Design review of a minibinder against a Demequina RimJ/RimL-family protein N-acetyltransferase

The starting design was a 67-residue minibinder that laid two helices and a loop against its target, a RimJ/RimL-family protein N-acetyltransferase from Demequina. Nothing was measured in a lab: every structure and every effect described here came from computational prediction.

Target sequence: MAPTIRRIVPEDWARARDLRLEALADPEARIAFLTTLDDARAEPDEFWRDRAARAASGGEVLQLLAEDGGALVGTVAVLVQGEGSADYFGAIVTERRAALIGVYVVPASRSAGLLAALVDEACAWTRSHGLATLYLDVHADNVRARRAYERLGFALAGHTFESASGHMLQMVRAL

Starting binder: MTKKEKFIKKFYENFKEWYKKKYGLEEIDSEELKKKIFKEFLKRYKPSAWKYDLPFDEEELEKLLLS

Co-folded model of the target and the binder:
Amino acid sequence: MAPTIRRIVPEDWARARDLRLEALADPEARIAFLTTLDDARAEPDEFWRDRAARAASGGEVLQLLAEDGGALVGTVAVLVQGEGSADYFGAIVTERRAALIGVYVVPASRSAGLLAALVDEACAWTRSHGLATLYLDVHADNVRARRAYERLGFALAGHTFESASGHMLQMVRAL
Amino acid sequence: MTKKEKFIKKFYENFKEWYKKKYGLEEIDSEELKKKIFKEFLKRYKPSAWKYDLPFDEEELEKLLLS
Repeated sequence: MAPTIRRIVPEDWARARDLRLEALADPEARIAFLTTLDDARAEPDEFWRDRAARAASGGEVLQLLAEDGGALVGTVAVLVQGEGSADYFGAIVTERRAALIGVYVVPASRSAGLLAALVDEACAWTRSHGLATLYLDVHADNVRARRAYERLGFALAGHTFESASGHMLQMVRAL
Repeated sequence: MTKKEKFIKKFYENFKEWYKKKYGLEEIDSEELKKKIFKEFLKRYKPSAWKYDLPFDEEELEKLLLS
């Protein structure tokens, strides 16, 4: 049976925390630029409860979870940022935009079309909130992720930047 | 100062410069204006806080940025 995909609810906070910690421990997925595994482990339960609650409703943050047999096996999130918000280095976003972020699929569930399904739902939600494009940032050295996003309709936007974790590429998809 | 605190302070400094340019202000010279700008910053901070795993406690942020 294929994994089910749904929006996070506040009650998912502990399982979502555990999936996030798994992602931060995964060398290929650890491109969370400001957060280390140790930092995340040190956060109190209230941090994780608040994080889940903010993504569970409304039009600013969507977090989708993929569930298989009672276990979370994947997630993506969409962040809608208005003018005056920050990029990774604190530079100011000049137009409302939607970013695909927090992408993680557990190793055992990769290559099963799960990422495509998660991204399709993320795109549908983003379109329903009035945005015509969805962007993401990906580490240039992460060839697997770049090829996966290309198969999902993302293309290089021509914008690049240097982060603390290395050279980053922006990719965009029309919705 | 932590890496996250450095990011938050940099974001706030950039936000104040953007705000000044957007609204034609030369400087931020009153407590009332400081608090107004801080409240406008918080509106933009919330989505970024989620993206970067930043704390979201308004009192802690006020202490960090306005003290």

The binder's first helix lay along the target stretch from Glu83 to Ile92. From the second helix, binder Trp50 reached among target Arg51, Arg54, Ala55, Val61, Gln63, Ala77 and Ile101, and in the following loop binder Asp53 paired with target Arg20 and Arg51. Each design was made from, and compared with, the best one so far, called the template.

1. Changing binder lysine 51 to glycine seemed not to matter for predicted binding. The lysine had rested against target Leu79 and Ile101, near the like charge of Arg97, whereas glycine only grazed target Tyr88. The binder shifted, losing its salt bridge to target Arg20 among other contacts, but bringing its Ser48 and Ala49 against the target, which may have compensated. The template was unchanged.

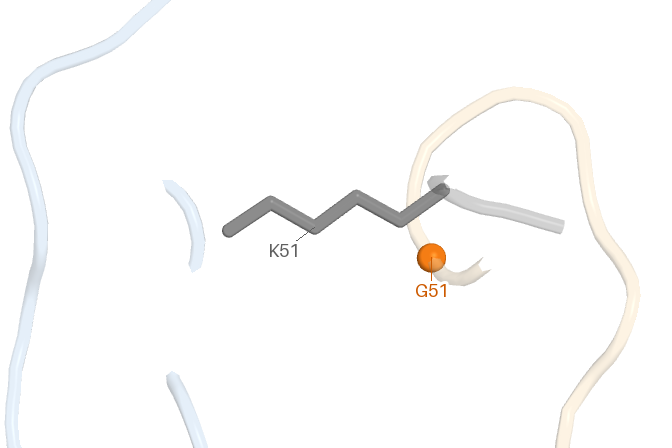
Lysine 51 to glycine, with the old binder laid onto the new pose; close-ups show old side chains gray, new ones orange and target residues blue, though none is near enough here. The close-ups each come from a single predicted structure, whose polar contacts are dashed; some don't hold up in repeat predictions, and the text doesn't count them.

2. Serine 48 to proline, placed in the template, shifted predicted binding unfavorably and was dropped. The serine had only brushed target Gln81, Ser85 and Ala86, yet the variant could not be positioned reliably. Proline lacks a backbone amide hydrogen and may have distorted the second helix.

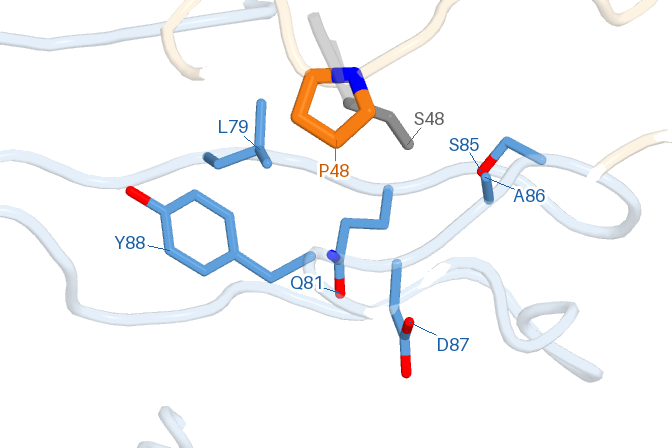
Serine 48 to proline, with target Gln81, Ser85 and Ala86.

3. With the template as baseline, arginine 44 to histidine kept predicted affinity about level and was not adopted. Histidine preserved the hydrogen bond to the target Glu83 backbone and the contact with Gly84, giving up Ser85. Arginine's length and charge therefore appeared dispensable.

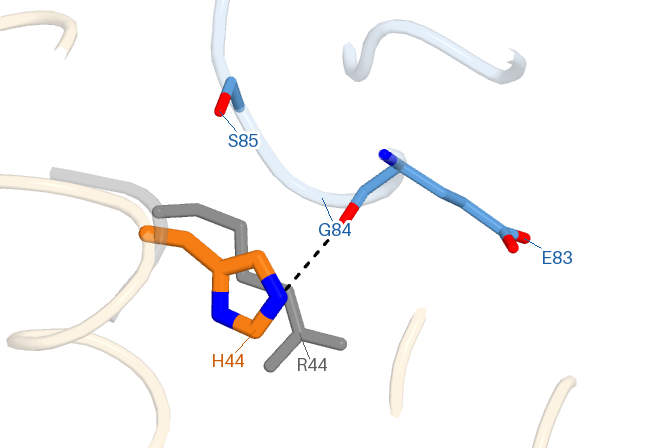
Arginine 44 to histidine, with target Glu83, Gly84 and Ser85.

4. The phenylalanine 11 to threonine variant was predicted to bind about as tightly as the template, which stayed. The ring had covered target Ser85, Ala86 and Ile92, while the smaller threonine met Ala86 and Gly90. A new hydrogen bond from binder Tyr52 to target Asp87 may have offset the lost packing.

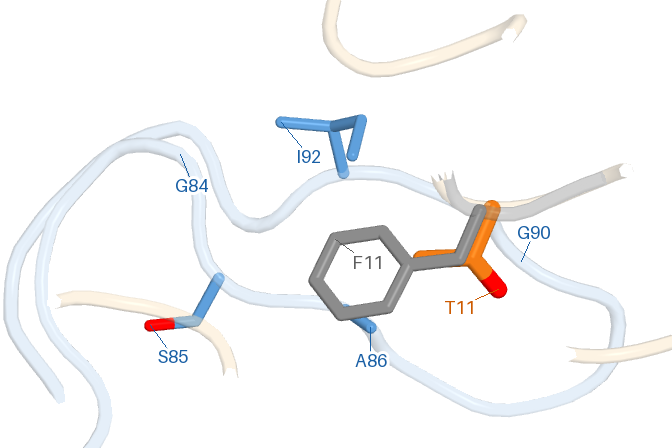
Phenylalanine 11 to threonine, with target Ser85, Ala86, Gly90 and Ile92.

5. Tyrosine 52 to leucine appeared to make little difference to computed binding and was set aside. Tyrosine's hydrogen bonds to the backbone of target Asp87 and Tyr88 disappeared, but leucine still met target Leu34 and also leaned on Tyr88. Hydrophobic contact seemed sufficient here.

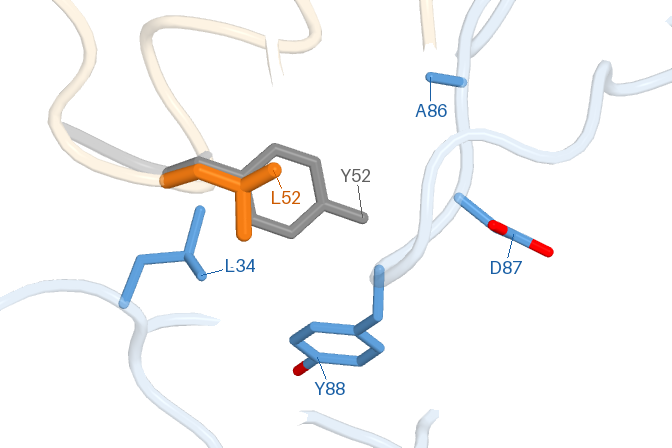
Tyrosine 52 to leucine, with target Leu34, Asp87 and Tyr88.

6. Lysine 22 to aspartate, introduced into the template, left predicted binding about where it was and was not kept. Reversing the charge removed the salt bridge to target Glu83 and left this position without a lasting contact, suggesting that the pair had contributed little.

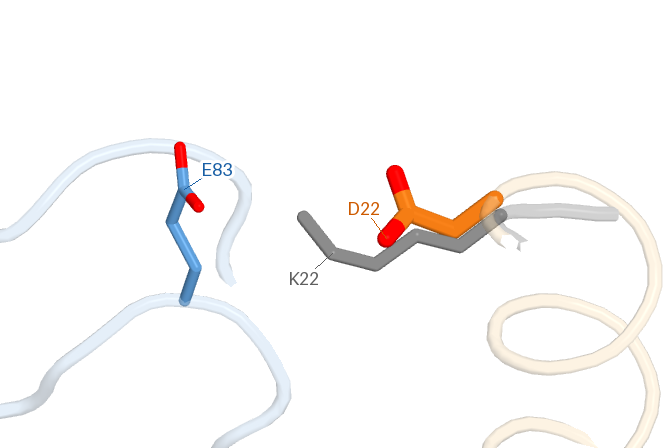
Lysine 22 to aspartate, with target Glu83.

7. Relative to the template, lysine 46 to arginine raised predicted affinity. Lysine had merely skimmed target Arg54, whereas arginine formed a salt bridge with target Glu60. Pairing its broad guanidinium group with that carboxylate apparently outweighed the nearby positive charge of Arg54. This design became the template.

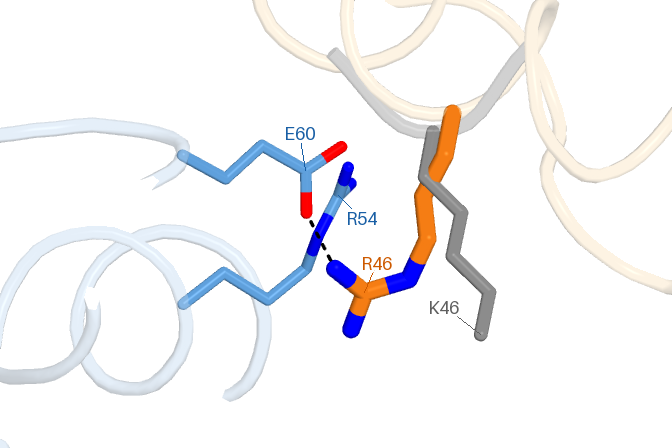
Lysine 46 to arginine, with target Arg54 and Glu60.

8. The complex carrying phenylalanine 11 to tyrosine was modelled as about as tight as the template's. The ring stayed against target Ser85, Ala86 and Ile92, and tyrosine added hydrogen bonds to the backbone of target Gly84 and Ala86. These may only have repaid the cost of taking a hydroxyl out of water. The template kept phenylalanine.

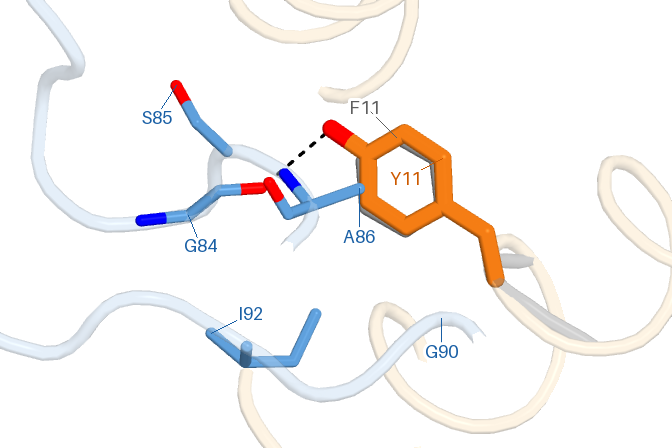
Phenylalanine 11 to tyrosine, with target Gly84, Ser85, Ala86 and Ile92.

9. Arginine 46 to lysine, proline 47 to alanine and lysine 51 to tyrosine together seemed neutral for predicted binding, and none was retained. Binder Lys46 lost the bridge to target Glu60 but made a backbone hydrogen bond to Arg54. Binder Ala47 loosened the contact with target Leu79, while the new tyrosine still covered Leu79 and Ile101, shedding both a bridge to target Asp87 and the repulsion from Arg97. Gains and losses may have cancelled.

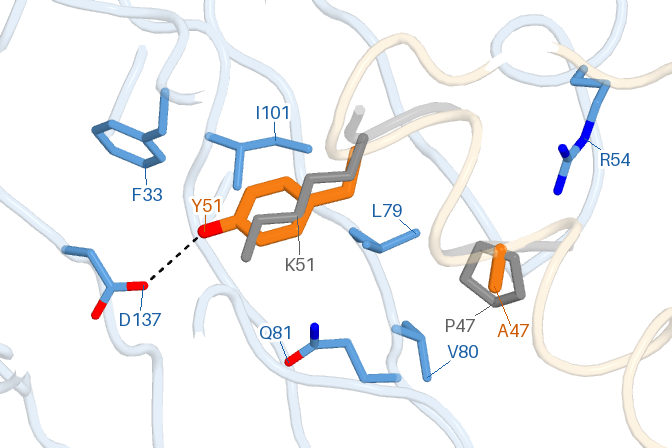
Lysine 51 to tyrosine and proline 47 to alanine, with target Arg54, Leu79 and Ile101.

10. Phenylalanine 15 to histidine, lysine 22 to arginine and arginine 44 to tyrosine, placed in the template, shifted predicted binding sharply for the worse and were discarded. Binder His15 and Arg22 held no stable contact, and Tyr44 lay against target Gly84 and Ser85 without arginine's hydrogen bond. The salt bridge and backbone bond to target Glu83 were thus lost together, as was binder Arg46's bridge to target Glu60. No single mutation could be blamed.

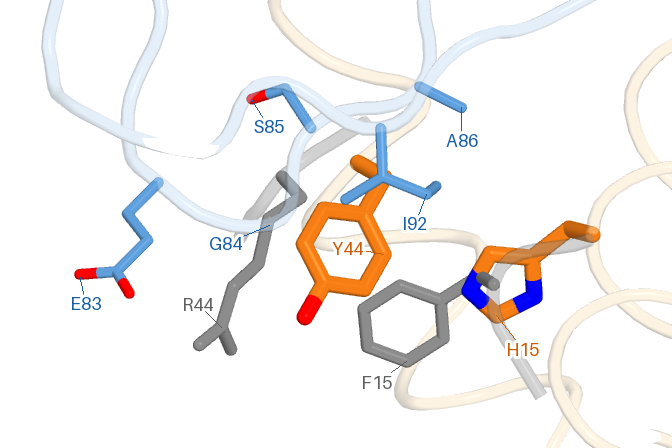
Arginine 44 to tyrosine and phenylalanine 15 to histidine, with target Glu83, Gly84, Ser85 and Ile92.

11. Against the template baseline, lysine 22 to leucine, tyrosine 52 to arginine and phenylalanine 56 to serine greatly lowered predicted affinity and were rejected. The original residues had engaged target Glu83, Leu34 and Arg54 respectively, and no dependable arrangement emerged for the variant. A charge beside hydrophobic Leu34 or the loss of two aromatic rings could have contributed, but the effects were not separated.

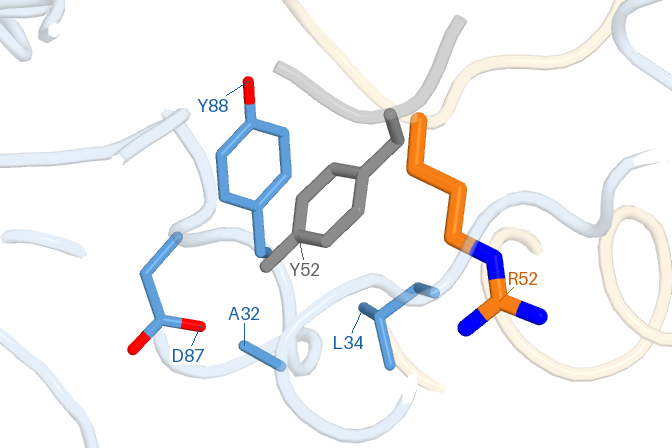
Tyrosine 52 to arginine, with target Ala32, Leu34, Asp87 and Tyr88.

12. The lysine 51 to arginine variant was computed to bind about as tightly as the template and did not replace it. Arginine remained against target Leu79 and Ile101 and near Arg97, exchanging the bridge to target Asp87 for one to Asp137 and a hydrogen bond to Tyr135. The trade was apparently even.

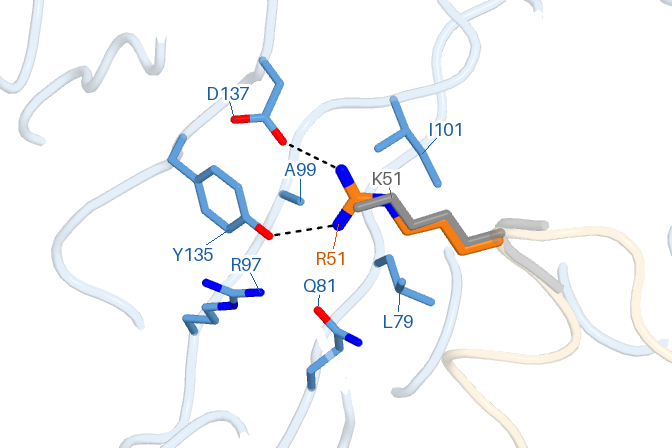
Lysine 51 to arginine, with target Leu79, Arg97, Ile101, Tyr135 and Asp137.

13. Lysine 22 to methionine, proline 47 to glycine and leucine 54 to phenylalanine seemed to hurt predicted binding badly and went no further. Methionine lost the bridge to target Glu83, glycine gave up proline's packing against target Glu60 and Leu79, and phenylalanine pressed onto target Leu34. The binder moved, parting its Phe7 from Leu34 and its Arg46 from Glu60. A more flexible helix or competition between the rings might have driven the move.

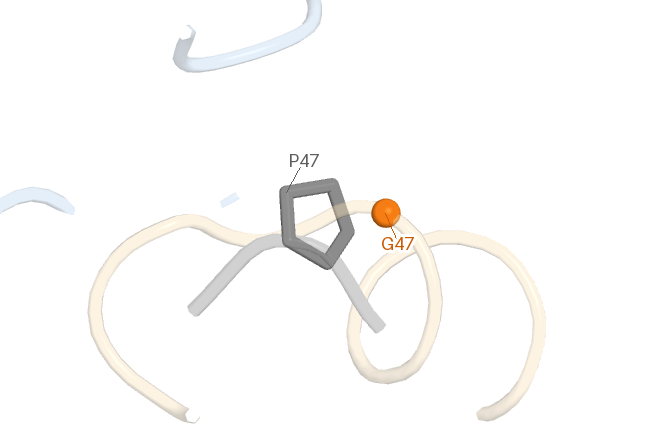
Proline 47 to glycine, with the old binder laid onto the new pose and no target residue near enough to draw.

14. Arginine 46 to glycine, made alone in the template, caused a large unfavorable shift in predicted binding and was dropped. The side chain that bridged to target Glu60 was gone, and the binder's placement became uncertain. Since lysine had managed without that bridge, glycine's tendency to destabilize helices probably added to the damage.

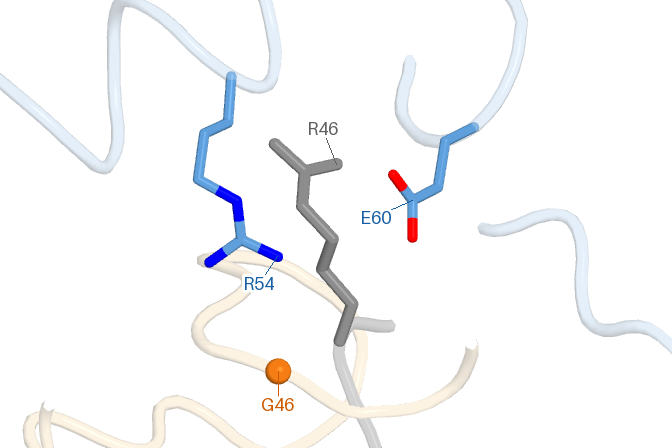
Arginine 46 to glycine, laid onto the earlier design's pose, with target Arg54 and Glu60.

15. Compared with the template, phenylalanine 15 to lysine, arginine 44 to tryptophan and arginine 46 to lysine lowered expected affinity steeply and were not kept. No trustworthy structure showed what became of the arginines' links to target Glu83 and Glu60. Binder Lys46 had been workable before, so suspicion fell mainly on the added charge at position 15 or bulk at 44, both beside target Gly84.

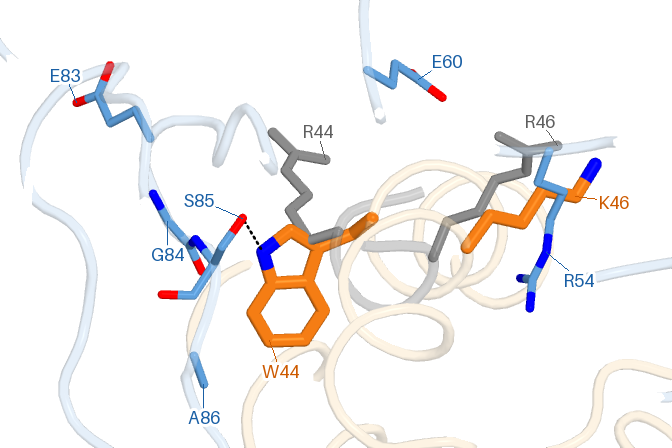
Arginine 44 to tryptophan and arginine 46 to lysine, with target Arg54, Glu60, Glu83 and Gly84.

16. The alanine 49 to isoleucine variant was predicted to bind less tightly than the template, so alanine stayed. Alanine had made no persistent contact and isoleucine scarcely reached target Arg54, so the contacts did not explain the loss. A beta-branched residue may have suited the helix less well.

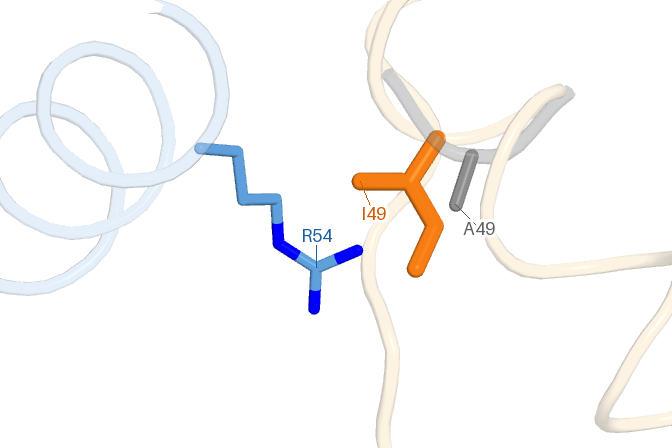
Alanine 49 to isoleucine, with target Arg54.

17. Phenylalanine 11 to tyrosine, proline 47 to valine and aspartate 53 to glutamate together seemed to help predicted binding, and all entered the template. Tyrosine again bonded to the backbone of target Gly84 and Ala86, and valine kept contact with target Leu79 but not Glu60. The longer glutamate preserved the bridges to target Arg20 and Arg51 and the hydrogen bond to Thr35, adding packing against Arg51. Tyrosine alone had been neutral, so the gain presumably needed at least one of the other mutations.

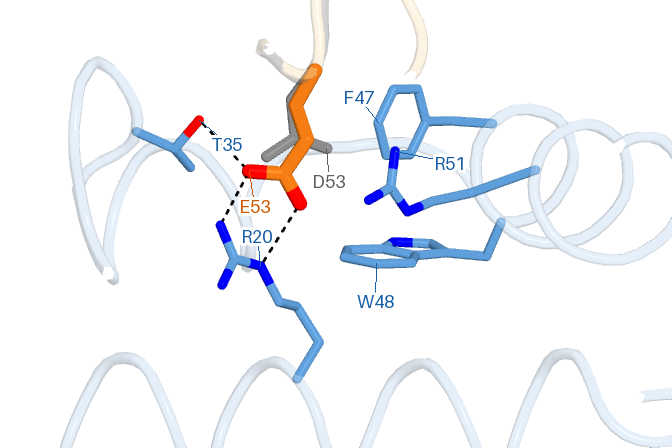
Aspartate 53 to glutamate, with target Arg20, Thr35, Phe47 and Arg51.

18. Proline 55 to asparagine, placed in the template, shifted predicted binding favorably and was kept. Proline had made no consistent contact from the loop, whereas asparagine hydrogen-bonded to target Glu43 and lay against both Glu43 and Phe47. The gain probably came from extending the interface with a residue able to donate a hydrogen bond.

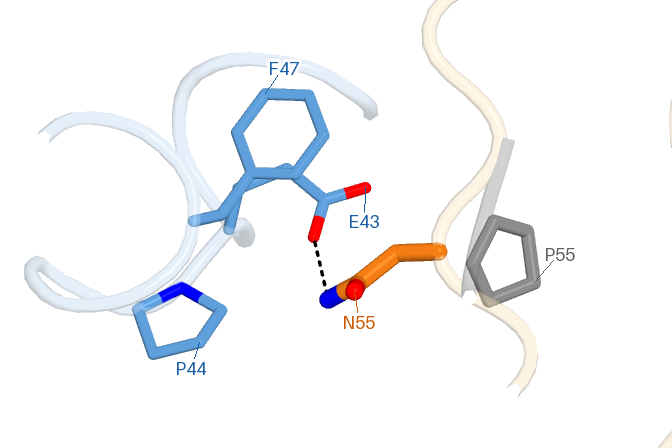
Proline 55 to asparagine, with target Glu43, Pro44 and Phe47.

Design 18 was the best overall, with a confidently modelled interface and far better predicted binding than the start. It carried phenylalanine 11 to tyrosine, lysine 46 to arginine, proline 47 to valine, aspartate 53 to glutamate and proline 55 to asparagine.

Final binder: MTKKEKFIKKYYENFKEWYKKKYGLEEIDSEELKKKIFKEFLKRYRVSAWKYELNFDEEELEKLLLS

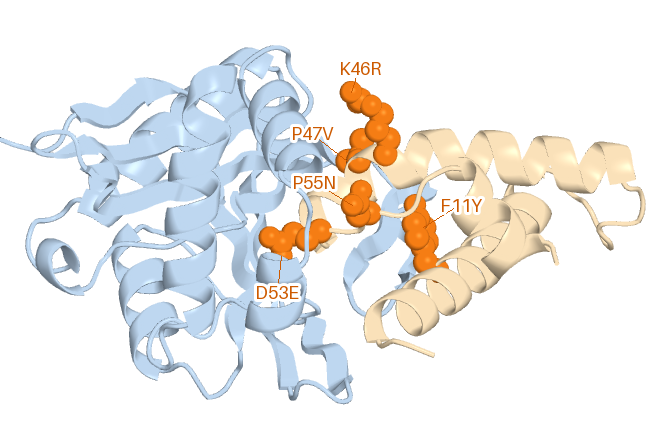
The whole final complex, with the target pale blue, the binder pale orange and side chains that differ from the start as orange spheres.

The predictions favored a binder with arginine at position 46 to pair with target Glu60 and asparagine at 55 to meet target Glu43 and Phe47, each supported by a single mutation. The favored interface also held an acid at binder position 53 for target Arg20 and Arg51, and a compact nonpolar residue at 47 for target Leu79. Binder Trp50 sat against target Ala55, Val61, Ala77 and Ile101, while binder Phe7, Tyr11, Phe15 and Trp18 gave the target's Glu83 to Ile92 stretch an aromatic partner. Phe7, Trp18 and Trp50 were never mutated, so their importance rested on modelled contacts alone.

Binder positions 11, 22 and 51 tolerated varied side chains, 44 accepted arginine or histidine bonded to the target backbone, and 52 accepted tyrosine or leucine. The predictions argued against glycine at 46, proline at 48 and isoleucine at 49, all plausible threats to the second helix. Less certainly, because they were tried only in combinations, they also disfavored a polar residue at 15 with a large aromatic at 44, and the designs containing glycine at 47 or arginine at 52.